User: The target is the mycothiol-dependent maleylpyruvate isomerase metal-binding domain-containing protein from Streptomyces.

Target sequence: MSGVSAVVKSHGLVVPPALKDEVEAAVQAVGSSWWGERLWRGPSGEQVSGQEVADHLAKTIARLERAGWRRKWLDDVEPGEPSPVDELSESSSVRAVLRAAVWALKEFAGSGGDRRLTLLSALADGVDDDTWMVSSRLMDLVLATRLGVPRANVTSWSERQGHTFDEVRDLAAVTAEVARRTGPKAGDR

Starting minibinder: SEKTIEEVLERLAEEAKDFGGDALRTALHFFVIAERGKRRGLTLEEVEERMVRVLERFSREARR

This is the structural model for those sequences.
Amino acid sequence: MSGVSAVVKSHGLVVPPALKDEVEAAVQAVGSSWWGERLWRGPSGEQVSGQEVADHLAKTIARLERAGWRRKWLDDVEPGEPSPVDELSESSSVRAVLRAAVWALKEFAGSGGDRRLTLLSALADGVDDDTWMVSSRLMDLVLATRLGVPRANVTSWSERQGHTFDEVRDLAAVTAEVARRTGPKAGDR
Amino acid sequence: SEKTIEEVLERLAEEAKDFGGDALRTALHFFVIAERGKRRGLTLEEVEERMVRVLERFSREARR
Repeated sequence: MSGVSAVVKSHGLVVPPALKDEVEAAVQAVGSSWWGERLWRGPSGEQVSGQEVADHLAKTIARLERAGWRRKWLDDVEPGEPSPVDELSESSSVRAVLRAAVWALKEFAGSGGDRRLTLLSALADGVDDDTWMVSSRLMDLVLATRLGVPRANVTSWSERQGHTFDEVRDLAAVTAEVARRTGPKAGDR
Repeated sequence: SEKTIEEVLERLAEEAKDFGGDALRTALHFFVIAERGKRRGLTLEEVEERMVRVLERFSREARR
């Protein structure tokens, strides 16, 4: 049996058996998260359900499988070159925001021959900002749990040379299961 | 006439001069807007307006 089967059973992401302990650890991390209940609220203040996150992650992975996965948005040539995401932090300055704008606009204006998607592009497409932002936050928490660190950035992690699409898919699968188990229920708002 | 990238950056700089919000989240939205706009054939002006709205949203949240 070769890892997570292509058979992601046509209806969602399946957690590989080897990662079930990771799911349990991440469930505990949600319960102790400094976010508290705000974990599930997007930028509008609206609550996102656990099922909405899980469904969205399954669609994100399906989109990446269909379009192809690309690690970096701007360049893919030099290992160790920083990306705009690598230089940002929660306390970044106005200058850093404007630098990110420069890079984004250069990507917008550049040639568009590569149709593959970064994790961020696939995650943010076809859905409201609340859902993808909450989904991204939960992926960060699951990744931080995996790495044994207080905080992680899944976007930066997915851009690093050493990671594979199977690893991205597995992280999404764990996150989707954690969301189903720990997230708010639809209609409980 | 059509806007240039320089004109867009000048406007974003003015809109961001008092920015106190979450820079990482703002930057992520900028990249999403650019990628979506490219794939969907948006004009530079349409991309600009979306980026300005992101700055306004996250500046407002920071003031809470």

Model: All structures and binding effects here are model predictions, so experiments could show something different.

User: The first mutant combines Ile5Ala and Arg25Tyr. Binder Ile5 packs against target Leu105, while Arg25 lies on target Met133, near Arg137. What happens?

Model: Predicted binding is stronger, making this the current lead. Ala5 only grazes target Leu105, but Tyr25 adds packing on target Trp35. Removing a positive charge beside target Arg137 probably helps, though neither mutation is tested alone.

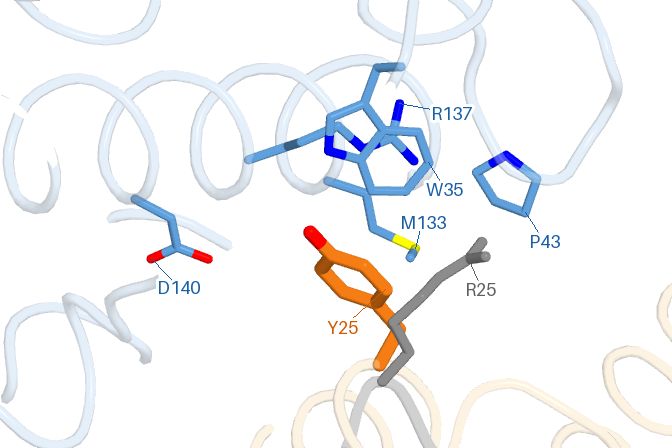
Arg25Tyr near target Trp35, Met133 and Arg137, with the old side chain gray, the new one orange and target residues blue. These views use one predicted model apiece and draw its polar contacts as dashes; the text counts only contacts that most of the models share.

User: What about Tyr25Ala with Thr26Trp? Tyr25 rests on target Trp35 and Met133, and Thr26 brushes target Val97.

Model: The pair is predicted to diminish binding sharply, and no reliable binding arrangement emerges. Lost packing at position 25 or crowding by the bulky tryptophan could be responsible.

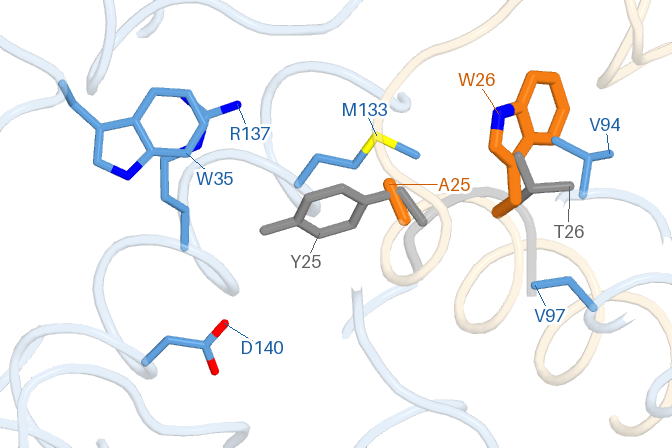
Tyr25Ala and Thr26Trp with target Trp35, Val97 and Met133.

User: And Leu28Lys, where the leucine packs against target Leu120 and Trp132?

Model: This is predicted to boost binding and joins the current lead. Lys28 keeps that packing, hydrogen-bonds to target Ser136 and forms a salt bridge with target Asp140. Lysine seems to suit the site because its hydrocarbon stem covers the nonpolar residues while its charged tip reaches polar partners.

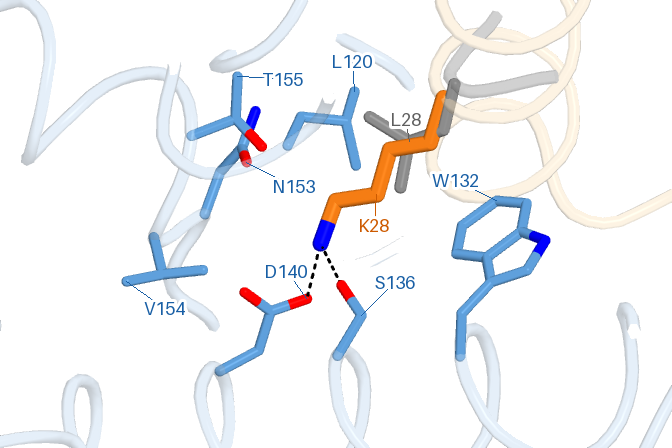
Leu28Lys among target Leu120, Trp132, Ser136 and Asp140.

User: How do Ala23Met and Arg36Leu fare? Ala23 skims target Ser91 to Ser93. Arg36 hydrogen-bonds to the target backbone at Ala124 and Val127 and pairs with Asp129.

Model: Predicted binding is much weaker, and the binder's placement becomes uncertain. Leucine cannot make arginine's polar bonds, and methionine may be too large beside the serines. Either could account for the loss.

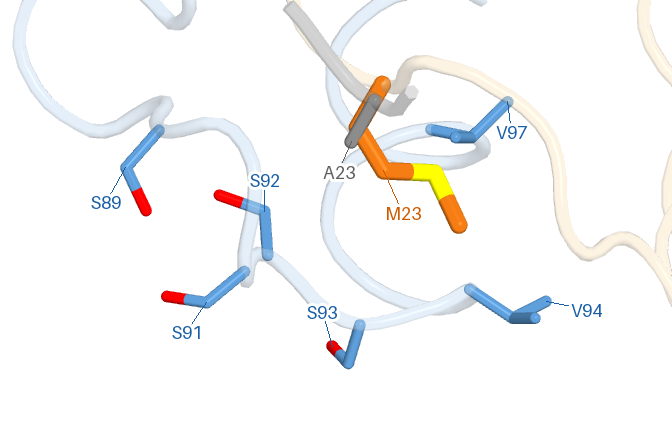
Ala23Met beside target Ser91, Ser92 and Ser93.

User: What does Arg57Lys do? The arginine currently leans on target Pro43.

Model: It is predicted to destabilize the complex and is not kept. Lys57 still packs on target Pro43 and even hydrogen-bonds to its backbone, so the contacts do not explain the decline.

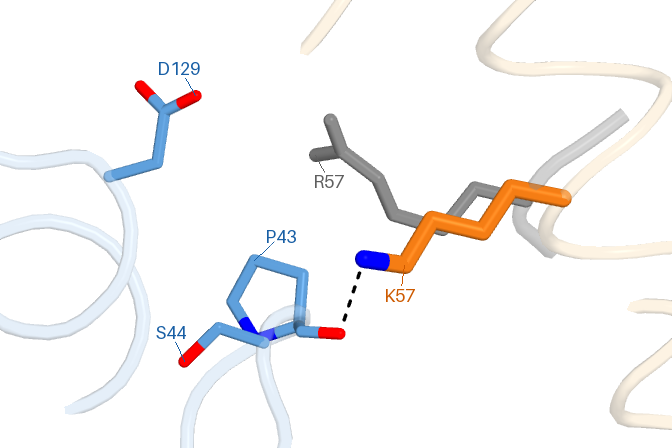
Arg57Lys near target Pro43 and Ser44.

User: Consider Leu24Asp, Ala34Gly and Glu48Val. Leu24 packs on target Arg151 and Asn153, Ala34 sits on target Ala104, and Glu48 has no lasting target contact.

Model: Predicted binding is greatly reduced, with no dependable model of the complex. Aspartate might be repelled by target Asp140, and glycine could loosen the binder's second helix, but the effects cannot be separated.

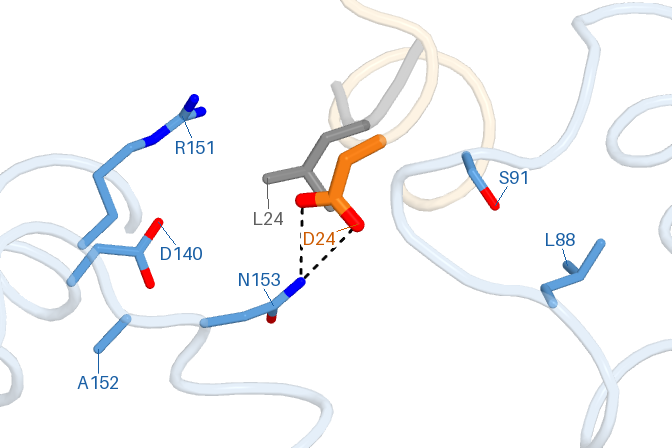
Leu24Asp near target Asp140, Arg151 and Asn153.

User: What about Glu7Gln, Leu12Ile and Tyr25Glu? Glu7 makes no stable target contact, and Leu12 grazes target Leu98 and Ala101. Tyr25 packs on target Trp35, Met133 and Arg137 and hydrogen-bonds to Asp140.

Model: Together they are predicted to stabilize the complex, and all enter the current lead. Glu25 retains packing on target Trp35 and Met133 and forms a salt bridge with Arg137. Ile12 settles against target Leu98, while Gln7 stays unengaged. Charge pairing and closer packing may both contribute.

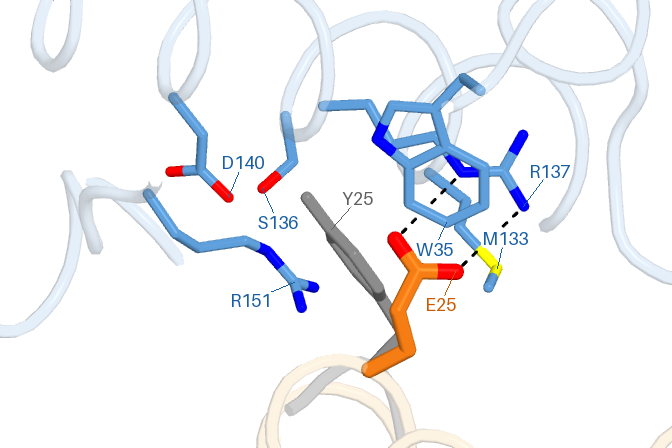
Tyr25Glu with target Trp35, Met133 and Arg137.

User: Suppose Arg57Lys comes with Arg64Gln. Arg57 rests on target Pro43, and Arg64 has no regular partner on the target.

Model: Predicted binding is essentially unchanged, so the current lead stands. Lys57 again bonds to the backbone of target Pro43, and Gln64 finds no partner. That hydrogen bond brings no evident benefit in either mutant.

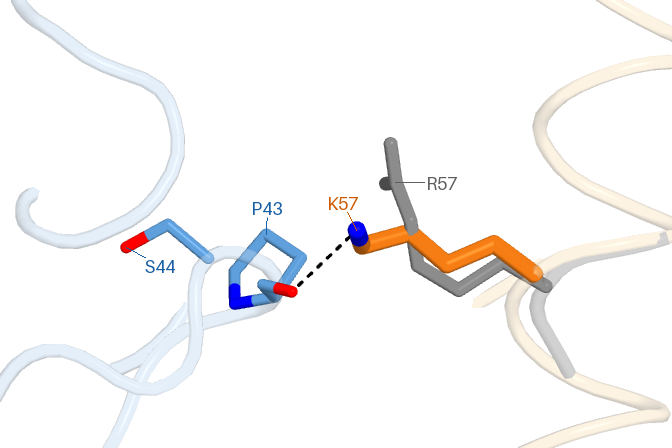
Arg57Lys alongside target Pro43 and Ser44.

User: And Ala27Arg with Val47Glu? Ala27 lightly touches target Ala100, and Val47 packs against target Phe108.

Model: These are predicted to diminish binding severely. The binder shifts, Glu47 lies against target Val102, and Arg27 holds no target contact. Binder Val8 loses target Leu105, and Leu9 loses target Ala101 and Val102. This nonpolar face probably accommodates the new charges poorly.

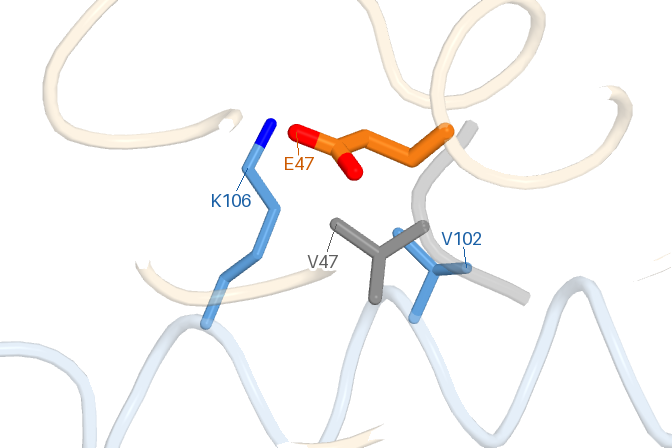
Val47Glu near target Val102 and Lys106, with the old binder laid onto the new pose.

User: How about Ala13Tyr and Arg39Ala? Ala13 contacts target Leu98, and Arg39 forms a salt bridge with target Asp125.

Model: Predicted binding stays about the same, and neither is adopted. Tyr13 adds packing on target Val94, while Ala39 gives up the salt bridge. The effects may cancel, or both may be small.

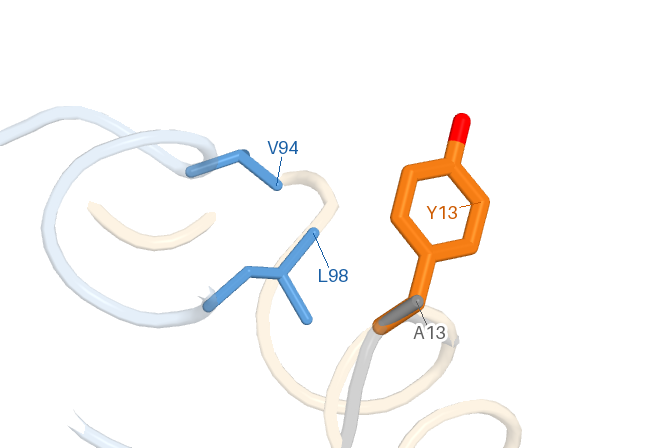
Ala13Tyr beside target Val94 and Leu98.

User: Take Lys17Arg, Glu25Trp and Phe31His. Lys17 brushes target Val94, Glu25 pairs with target Arg137, and Phe31 packs on target Trp103 and Ala104.

Model: Predicted binding is far weaker. Arg17 still only skims target Val94, and Trp25 packs on target Trp132, Met133 and Arg137 without a salt bridge. His31 moves to target Lys72 and Leu120 and hydrogen-bonds to Ser121. The new contacts apparently cannot replace the lost charge pair and hydrophobic packing.

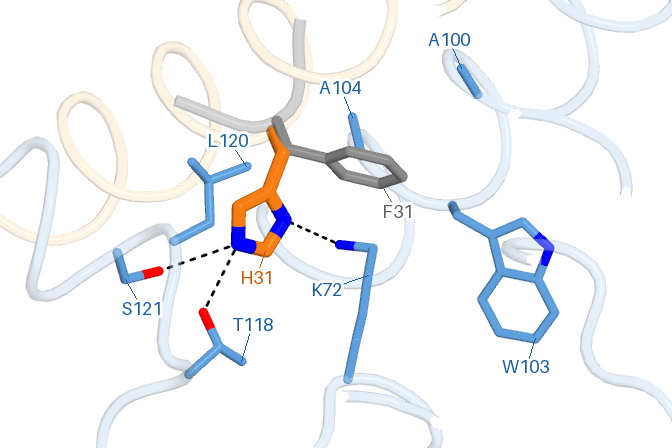
Phe31His with target Lys72, Trp103, Ala104, Leu120 and Ser121.

User: What comes of Ala5Ile and Leu24Gln? Ala5 hardly reaches target Leu105, and Leu24 lies against target Arg151 and Asn153.

Model: Predicted binding is improved, and this mutant becomes the current lead. The restored Ile5 packs on target Leu105 again. Gln24 keeps leucine's contacts and hydrogen-bonds to target Asp140 and the Ala152 backbone. A neutral amide seems well matched to this mixed-charge patch, although Ile5 may share the credit.

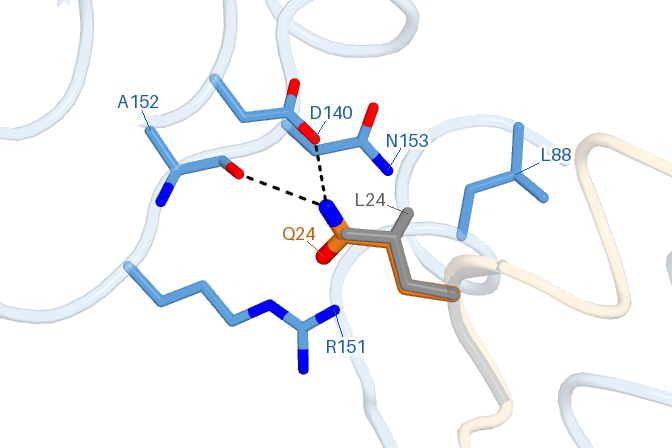
Leu24Gln among target Asp140, Arg151, Ala152 and Asn153.

User: What if Ala13Tyr accompanies Lys28Val? Ala13 touches target Leu98, while Lys28 packs on target Leu120 and Trp132 and bonds to Ser136 and Asp140.

Model: This is predicted to destabilize the complex greatly. Tyr13 again reaches target Val94. Val28 keeps the packing but loses the polar bonds, and binder Gln24 loses its hydrogen bonds too. Since Tyr13 appeared earlier without a net penalty, Lys28Val is the likelier cause.

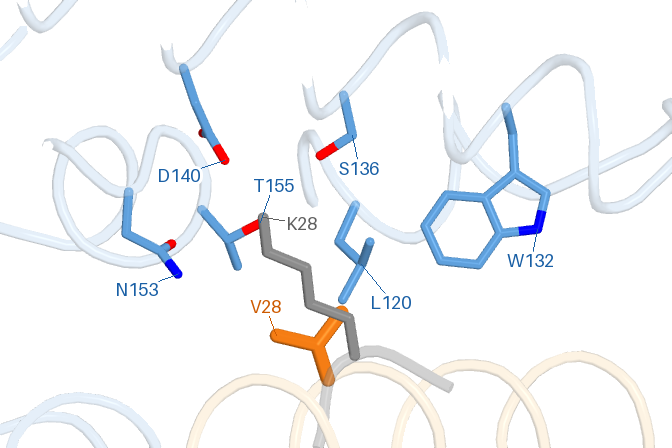
Lys28Val with target Leu120, Trp132, Ser136 and Asp140.

User: And Leu9Ala, Leu55Phe and Glu61Ser? Leu9 packs on target Ala101, Val102 and Leu105, Leu55 grazes target Val97, and Glu61 has no persistent target contact.

Model: Predicted binding is reduced, so they are dropped. Phe55 packs on target Val97 and Ser61 remains unengaged, but Ala9 only skims the target helix. Losing leucine's bulk plausibly outweighs the phenylalanine's gain.

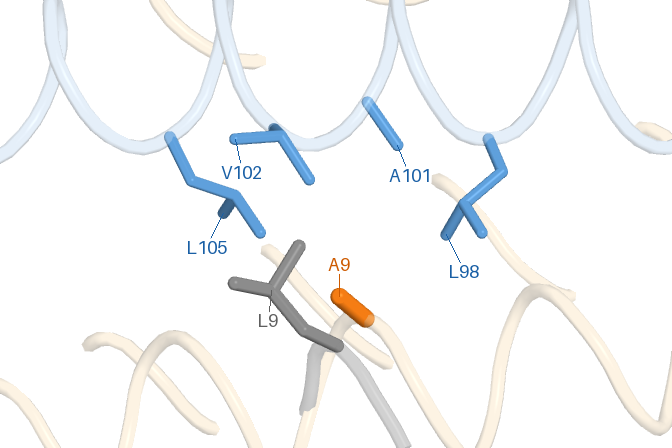
Leu9Ala facing target Ala101, Val102 and Leu105.

User: What about Ile12Leu, Ala23Pro and Glu25Arg? Ile12 now only brushes target Leu98 and Ala101, Ala23 packs on target Ser91 to Ser93, and Glu25 pairs with target Arg137.

Model: The combination is predicted to diminish binding heavily. Leu12 changes little, Pro23 packs only on target Ser93, and Arg25 just grazes target Met133. Binder Asp22 also loses its salt bridge to target Arg151. Charge reversal near target Arg137 is a plausible cause, though proline may also disturb the local fit.

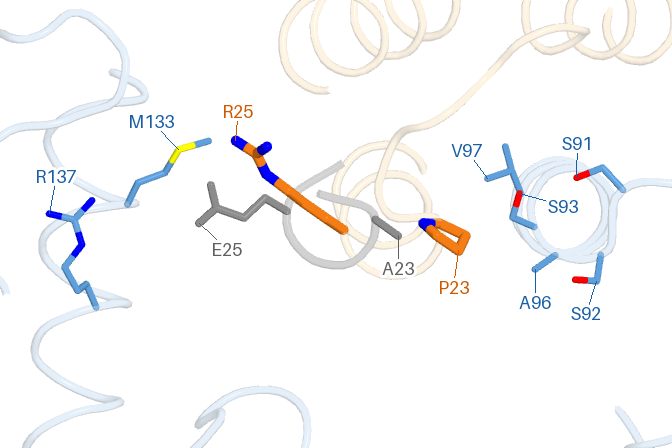
Ala23Pro and Glu25Arg near target Ser91 to Ser93, Met133 and Arg137.

User: Which design is best overall, and what does this target want?

Model: The best carries Glu7Gln, Leu12Ile, Leu24Gln, Arg25Glu and Leu28Lys relative to the start. Its predicted binding is much stronger, and its interface is modelled with confidence.

Final sequence: SEKTIEQVLERIAEEAKDFGGDAQETAKHFFVIAERGKRRGLTLEEVEERMVRVLERFSREARR

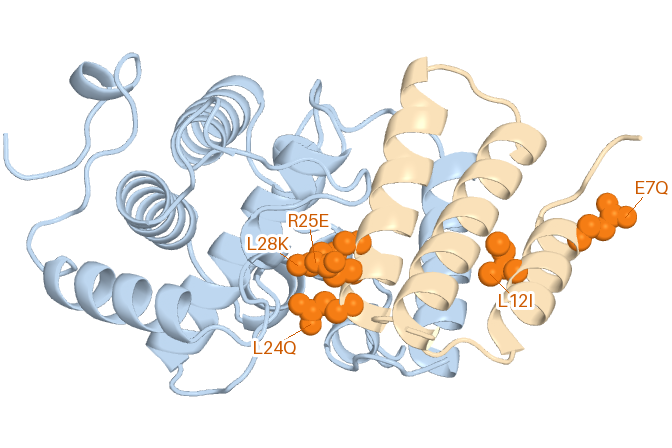
The final complex, with the target pale blue, the binder pale orange and side chains that differ from the start as orange spheres.

The predictions favor nonpolar side chains along the target helix from Val97 to Phe108, supplied by binder Ile5, Val8, Leu9, Phe30, Phe31, Val47 and Met51. Beside that surface, they favor long side chains with matching polar tips. The clearest case is binder Lys28, which reaches target Ser136 and Asp140. With less direct evidence, they favor Gln24 bonding to target Asp140, Glu25 opposite target Arg137, and Arg36 at target Asp129.

They also favor keeping alanine at binder positions 23, 27 and 34. Changes to avoid include adding charge against the nonpolar helix, shortening Leu9 or Lys28, making Phe31 polar and placing a positive charge at position 25, although these warnings come from mutants with several mutations at once.